User: What is the starting design, and how does it sit on its target? The target is caspase recruitment domain-containing protein 19 from Euteleosteomorpha, possibly just one domain of it.

Target sequence: MTDLDDYHEQLQKDAHFLCSDQRMDTELVDRLVLQLNRIYPQILSDKEAHRFRNQSVPTKVRLAELLKHLNEKGEESCHEFYRGLHIHAEDIYYSLPSRVRQRGENT

Starting antibody Fv: VH: QVKLVQSGAEVKKPGASVKVSCKASGYTFTRNYMAWVRQAPGQGLEWIGEIRIKDGKKNYAQKFQGRATMTADTSTSTVYMELSSLRSEDTAVYYCARLTYPDRVMDVWGQGTTVTVSS VL: DIQMTQSPSSLSASVGDRVTITCQASQDILLYLNWYQQKPGKAPKLLIYYAKKLQSGVPSRFSGSGSGTDYTFTISSLQPEDIATYYCQQDFGLPRTFGGGTKVEIK

A model of the two together, with the target as the first chain:
């Protein structure tokens, strides 16, 4: 019943789904990286944002590296990723393993 | 039903401190942040800061850094905001507001606590 | 800090009129824009979040639109109970900042 509340734990649960979902395309991933770079306080430095927007790296690889990086940065970074996903990709957001399990608890 | 109930009105002298409480009910208290927002008479809304209930992490607007202190008591589902070194310009209604999980939108507000600072 | 410039500061309109309030951010806030209604002596009430999503229980005559730095709040047909002050607020960055408010009155 009680939610664990850890966004980094939720991201660990959701990482495989996110990296496998075709809707996590280059445009969405680039938008999420831009948001994390421009939000206050900044989650991704300019150097990090450049790294994750490097078009010579396949999008699935960039996404996997991004999710690992956010998890290592801590709870707030993972939280901001979910805020971004919710606003820019609501259909993916409500499909996540972490959201499907929690939906009944929060409604 | 989600509800935030704040402590009653306060009258203080310049230089004193005030501690306002905000008791939450109807939701999982530790899952959310709580924000504090104030409104001086006839003026707009001003964010003071917010506290992550789970672990007590705090963010304050720079204007209030060093004067405002937020704490949470999970055993009573209550958040406190203390403002020290009061001045007449601190006269305002002080609101607590729940930040939604996970979106951090201020969706439920307390009724407000009027703090009057006068000599 | 992200400044929010809201206009007009006040307006008068007749019942049934379309009312439009604008809010401009000092930088791109990527749809992280909320609208609140505040009636005299009451706490603010959330109407719209993420620029255009209607909060549960809010009448459909209220709507939001915009992107980037420019956002608009609309009441499609003003009702007597809509007399209030309306605030925009960004939650893209900290500190969270509000527009100056728009007082709406009935002629």
């Amino acid at each position: 019943m009680t939610d664990l509340d850890d966004y980094h734990e939720q991201l660990q649960k959701d990482a495989h789904f996110l990296c496998s979902d075709q809707r996590m395309d280059t445009e969405l991933v680039d938008r999420l990286v831009l948001q994390l770079n421009r939000i206050y306080p900044q989650i991704l430095s300019d150097k990090e944002a450049h790294r994750f927007r490097n078009q010579s790296v396949p999008t699935k690889v960039r996404l996997a590296e991004l999710l690992k990086h956010l998890n290592e940065k801590g709870e707030e970074s993972c939280h901001e990723f979910y805020r971004g996903l919710h606003i820019h990709a609501e259909d993916i957001y409500y499909s996540l393993p972490s959201r499907v399990r929690q939906r009944g608890e929060n409604t | 039903q989600v509800k935030l109930v704040q402590s009653g009105a306060e009258v203080k002298k310049p230089g004193a401190s005030v501690k306002v409480s905000c008791k939450a009910s109807g939701y999982t208290f530790t899952r959310n942040y709580m924000a504090w927002v104030r409104q001086a008479p006839g003026q707009g809304l001003e964010w003071i800061g917010e506290i992550r209930i789970k672990d007590g992490k705090k963010n304050y607007a720079q204007k209030f850094q060093g004067r405002a202190t937020m704490t949470a008591d999970t055993s009573t589902s209550t958040v406190y905001m203390e403002l020290s070194s009061l001045r007449s310009e601190d006269t305002a209604v002080y609101y607590c507001a729940r930040l939604t999980y996970p979106d951090r939108v201020m969706d439920v507000w307390g009724q407000g606590t009027t703090v009057t600072v006068s000599s | 800090d992200i400044q929010m410039t809201q206009s007009p500061s006040s307006l008068s309109a007749s019942v049934g009129d379309r009312v439009t309030i604008t809010c401009q951010a000092s930088q791109d806030i990527l749809l992280y824009l909320n609208w609140y209604q505040q009636k005299p002596g009451k706490a603010p009430k959330l109407l719209i979040y993420y620029a255009k999503k209607l909060q549960s229980g809010v009448p459909s005559r209220f709507s939001g639109s915009g992107s980037g730095t420019d956002y608009t709040f609309t009441i499609s047909s003003l009702q007597p109970e809509d007399i209030a002050t309306y605030y925009c607020q960004q939650d893209f960055g900290l500190p969270r900042t509000f527009g100056g408010g728009t007082k709406v009155e009935i002629k």

Reply: Every structure and outcome here is a model's prediction rather than a laboratory measurement. Numbering is sequential along each chain. Binder residues are marked VH or VL, and unmarked ones belong to the target.

The Fv sits on a mostly helical surface. CDR-H3 lies against Tyr7 and the helix bearing Glu76, His79, Glu80 and Arg83. The light chain covers Gln35, His86, Ile87 and Glu90, and its CDR-L3 reaches the loop from Ile39 to Pro41. The starting design is the first incumbent, the best so far against which each trial is compared.

User: What happens with VL Y50F?

Reply: Predicted binding is reduced. VL Tyr50, in CDR-L2, rests against His86 and Ile87. Phenylalanine keeps the ring and drops only the hydroxyl, yet the variant cannot be placed reliably. The hydroxyl has no identified hydrogen bond to the target, so the contacts don't explain the loss.

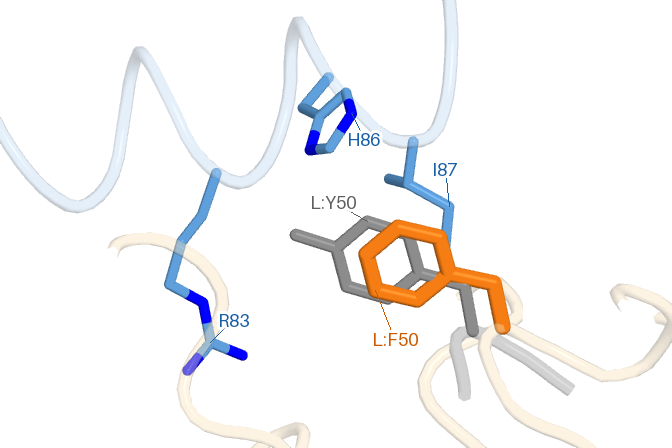
VL Y50F beside Arg83, His86 and Ile87, with the old side chain gray, the new one orange and target residues blue. Dashes in these pictures mark polar contacts in a single prediction; some don't hold up in repeat predictions, and the text doesn't count them.

User: How does VH R104W fare?

Reply: It is predicted to diminish binding greatly. VH Arg104, in CDR-H3, forms salt bridges with Glu76 and Glu80, hydrogen-bonds to His79 and lies against Arg83 despite their like charges. Tryptophan yields no dependable binding mode, probably because a bulky neutral ring cannot pair with the glutamates.

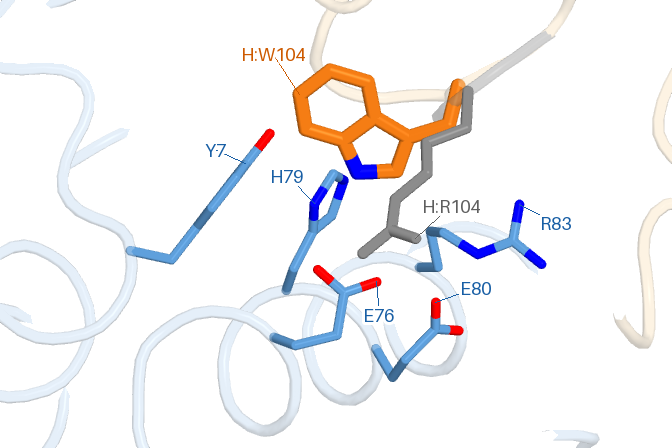
VH R104W laid onto the earlier design's pose, with Glu76, His79, Glu80 and Arg83.

User: And VL G93Q?

Reply: The variant is far less likely to bind, by the model. VL Gly93, in CDR-L3, only grazes Tyr40, and with glutamine the placement becomes uncertain. So faint a contact doesn't account for the drop, though a long side chain might disturb the loop.

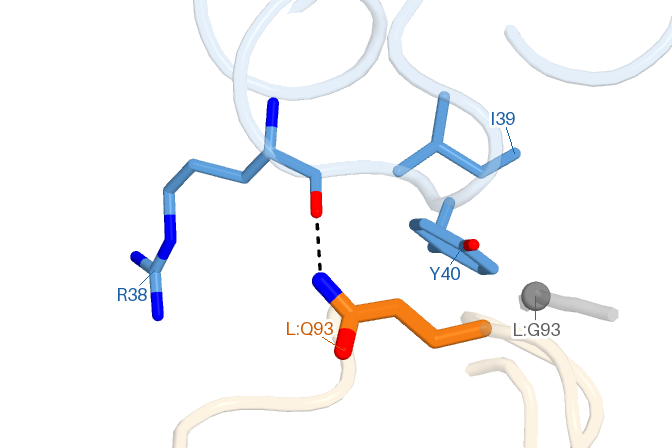
VL G93Q near Arg38, Ile39 and Tyr40.

User: What does VH R104Y do?

Reply: It is computed to be strongly unfavorable. Tyrosine can donate a hydrogen bond, but it lacks the charge that VH Arg104 offers Glu76 and Glu80. No trustworthy pose emerges, which suggests a hydroxyl is a poor substitute for those salt bridges.

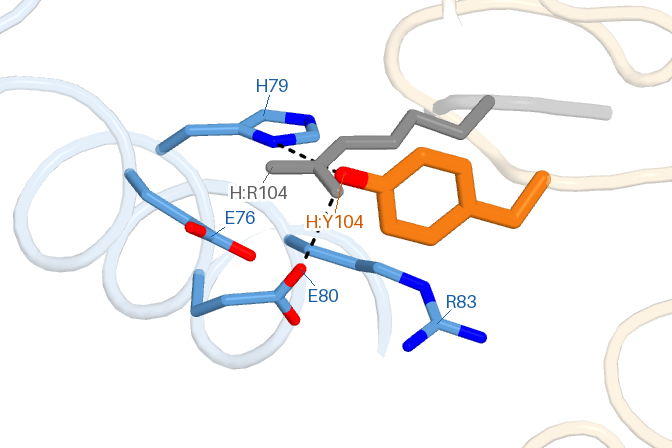
VH R104Y with Glu76, His79, Glu80 and Arg83.

User: What about VL Y32F?

Reply: Predicted binding is sharply reduced. VL Tyr32, in CDR-L1, nestles among Gln35, Arg83 and Ile87, hydrogen-bonding to Gln35 and to the backbone of Arg83 and Gly84. Phenylalanine has no hydroxyl for such bonds, and the model cannot settle on a pose. A polar group appears to matter here.

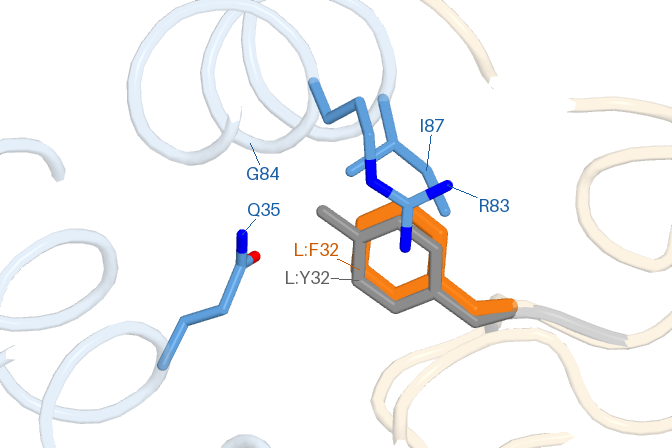
VL Y32F overlaid on the earlier design's pose, with Gln35, Arg83, Gly84 and Ile87.

User: How does VL D91L compare?

Reply: This change is predicted to diminish binding. VL Asp91, in CDR-L3, hydrogen-bonds to Arg83 through its own backbone. Leucine could in principle do the same, but its complex is uncertain. The acidic side chain may help indirectly, by shaping the loop or offsetting nearby positive charge.

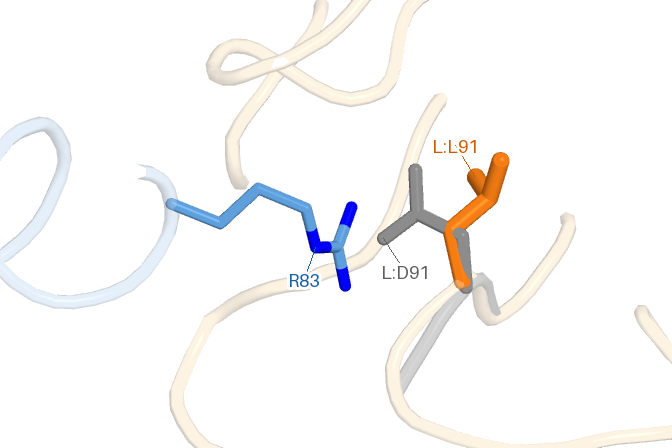
VL D91L laid onto the earlier design's pose, beside Arg83.

User: What comes of VH Y33H?

Reply: By the model, it is much less likely to bind. VH Tyr33, in CDR-H1, hydrogen-bonds to Glu76 and leans against His79. Histidine is also aromatic and polar, but shorter, so it may fail to reach both. No reliable pose is available to check this.

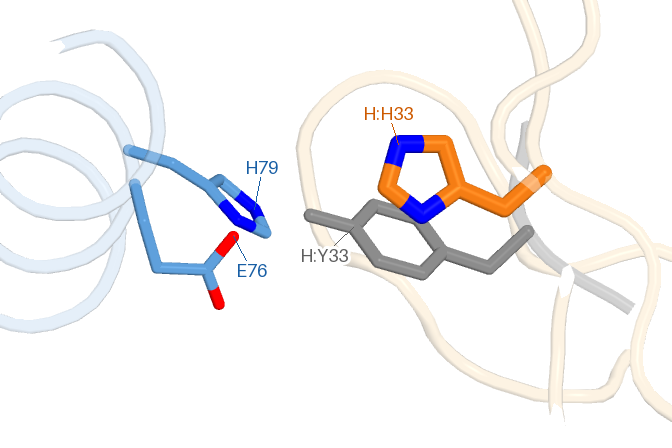
VH Y33H with Glu76 and His79.

User: And VH R31Q?

Reply: It is computed to be unfavorable. VH Arg31, in CDR-H1, touches Asp3 near the target's acidic N-terminus, while the glutamine variant has no well-defined placement. Although arginine makes no salt bridge there, its general attraction to that region may be useful.

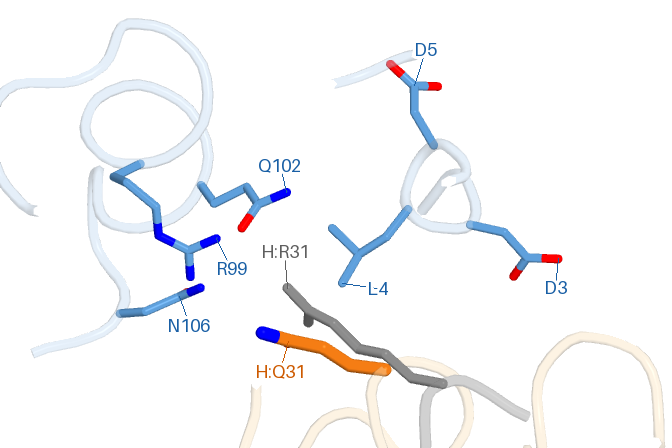
VH R31Q with target residues including Asp3, Leu4 and Asp5.

User: What is the outcome of VL D91S?

Reply: Predicted binding is greatly reduced. Serine is small and polar, yet no dependable pose shows the backbone bond to Arg83 surviving. Since leucine also loses ground, the carboxylate of VL Asp91 may be what counts. The contacts don't say why serine fares worse.

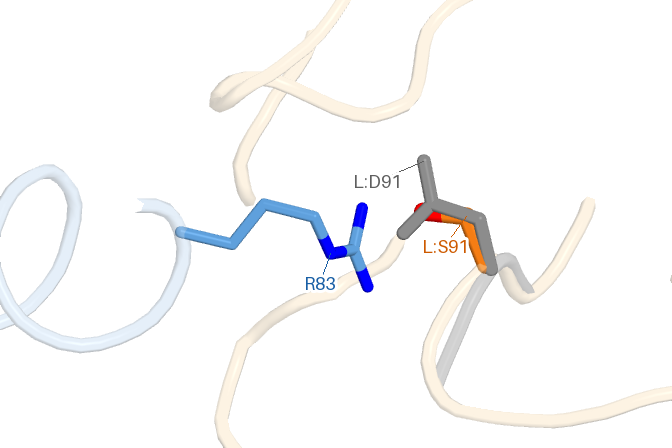
VL D91S overlaid on the earlier design's pose, beside Arg83.

User: How about VH R104M?

Reply: The change is predicted to diminish binding severely. Methionine is long and flexible like arginine, but cannot form the salt bridges to Glu76 and Glu80. The model finds no convincing pose, so a similar shape seems insufficient.

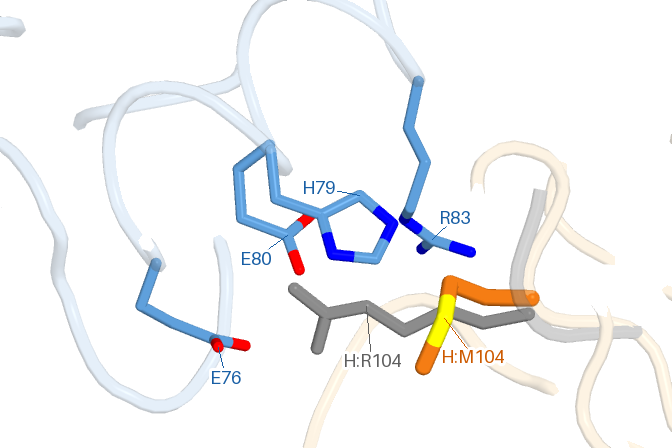
VH R104M laid onto the earlier design's pose, with Glu76, His79, Glu80 and Arg83.

User: What does VL K53H bring?

Reply: That variant is less likely to bind, by the model. VL Lys53, in CDR-L2, forms a salt bridge with Glu90. Histidine is shorter and mostly uncharged at neutral pH, so it probably gives up that pairing, though its pose is too uncertain to tell.

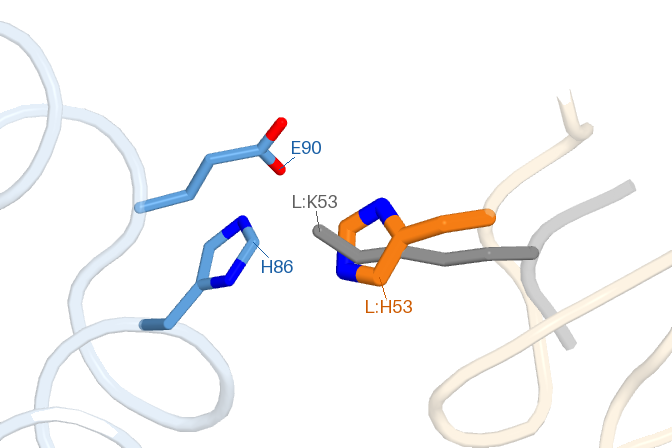
VL K53H near His86 and Glu90.

User: And VH R104F?

Reply: It is computed to be highly unfavorable. Phenylalanine might stack against His79 or Arg83, but has no charge or hydrogen-bond donor for Glu76 and Glu80. It gives no reliable placement, in keeping with the other neutral replacements.

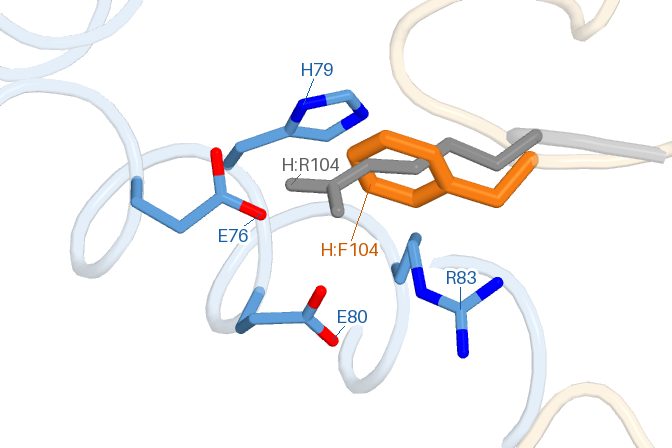
VH R104F overlaid on the earlier design's pose, with Glu76, His79, Glu80 and Arg83.

User: What happens with VL Y32N?

Reply: Predicted binding is greatly improved, and this variant becomes the incumbent. VL Asn32 keeps the hydrogen bond to Gln35 and now touches Ile39, giving up tyrosine's contacts with Arg83, Gly84 and Ile87.

The pose shifts as well. VH Asn59 gains a hydrogen bond to Tyr40, VL Leu30 meets Leu34, and VL Leu31 meets His88. Meanwhile VH Tyr33 loses its packing against His79, and the salt bridges from VH Lys54 to Asp6 and VH Arg104 to Glu76 disappear. A plausible reading is that the smaller side chain lets the Fv reseat while preserving the bond to Gln35, which phenylalanine cannot make.

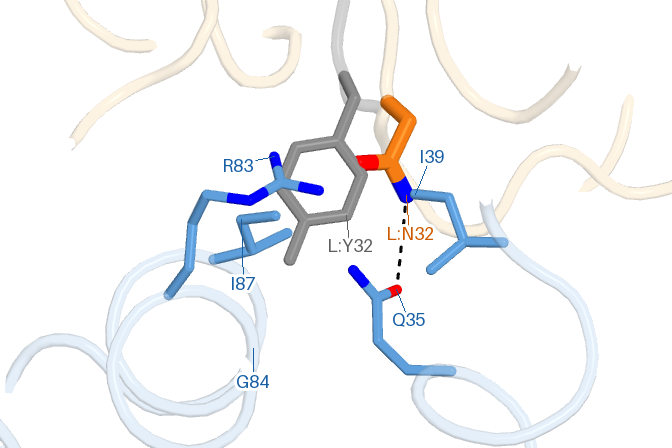
VL Y32N with Gln35, Ile39, Arg83, Gly84 and Ile87.

User: With Y32N carried forward, what does VL G93D do?

Reply: It is predicted to boost binding and joins the incumbent. Like glycine, VL Asp93 only brushes Tyr40, so the differences lie elsewhere. VH Lys57 gains a hydrogen bond to Tyr40, and VH Arg104 gains one to that residue's backbone. VL Asn32 trades its Ile39 contact for a hydrogen bond to Arg83.

The benefit therefore looks indirect, perhaps through loop shape or charge. Glutamine at this position is longer and neutral, but its trial precedes the shift in pose, so the comparison is imperfect.

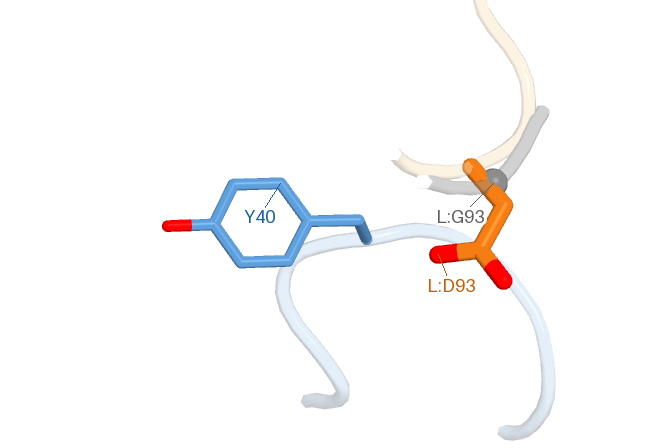
VL G93D beside Tyr40.

User: How does VH R104D fare on that background?

Reply: The design becomes far less likely to bind, by the model. In the incumbent, VH Arg104 pairs with Glu80, bonds to the Tyr40 backbone and lies against Arg83. Aspartate might attract Arg83, but it is short and would likely repel Glu80. No credible pose results.

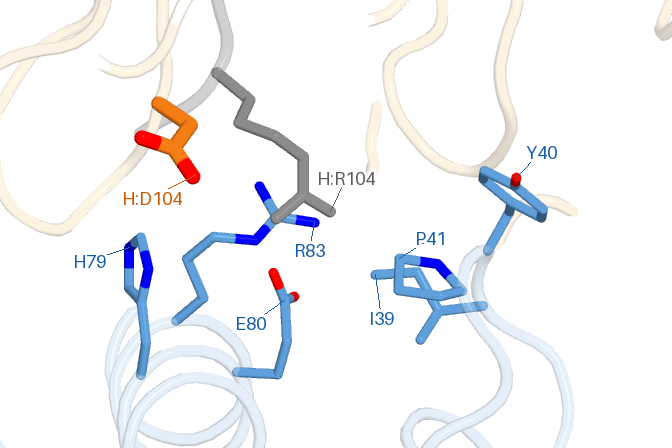
VH R104D with Tyr40, His79, Glu80 and Arg83.

User: What about VH P102E?

Reply: It is computed to be favorable and is carried into the incumbent. VH Pro102, in CDR-H3, sits against Tyr7 and His79, with its backbone hydrogen-bonded to His79. Glutamate keeps that backbone bond and exchanges the packing for a hydrogen bond to Tyr7.

Elsewhere, VH Arg104 loses its bond to the Tyr40 backbone, VL Asn32 loses its bond to Arg83, and VL Tyr50 stops touching Arg83. A carboxylate suits a tyrosine hydroxyl, and that pairing may outweigh these losses.

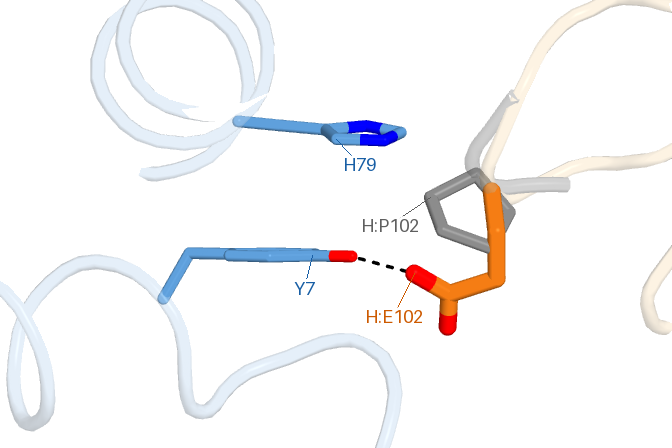
VH P102E with Tyr7 and His79.

User: Which design is best overall?

Reply: The one combining VL Y32N/G93D with VH P102E. Its predicted binding is greatly improved over the start, and its interface is modelled with confidence.

Final sequence: VH: QVKLVQSGAEVKKPGASVKVSCKASGYTFTRNYMAWVRQAPGQGLEWIGEIRIKDGKKNYAQKFQGRATMTADTSTSTVYMELSSLRSEDTAVYYCARLTYEDRVMDVWGQGTTVTVSS VL: DIQMTQSPSSLSASVGDRVTITCQASQDILLNLNWYQQKPGKAPKLLIYYAKKLQSGVPSRFSGSGSGTDYTFTISSLQPEDIATYYCQQDFDLPRTFGGGTKVEIK

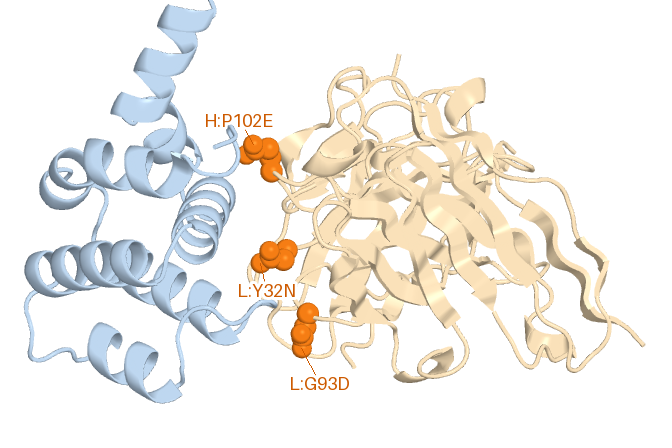
The whole final complex, with the target pale blue, the binder pale orange and side chains that differ from the start as orange spheres.

User: So what does this target want from a binder?

Reply: The predictions favor a long, positive side chain at VH 104 facing Glu80, even with Arg83 close by. They also favor a small polar residue at VL 32 for Gln35, glutamate at VH 102 for Tyr7, and lysine at VL 53 for Glu90. Aspartate is preferred at VL 91 and VL 93, apparently for indirect reasons.

Around these, VL Leu30, Leu31, Tyr50 and Phe92 provide nonpolar surface for Leu34, Ile87 and Ile39. VH Tyr101 covers Tyr7 and His79, while VH Asn59 and VL Leu94 engage Tyr40. Of these supporting positions, only VL 50 has been varied.

The predictions argue against neutral or acidic replacements for VH Arg104, phenylalanine at VL 32 or VL 50, leucine or serine at VL 91, and histidine at VL 53. In the starting pose, they also disfavor glutamine at VL 93 or VH 31 and histidine at VH 33.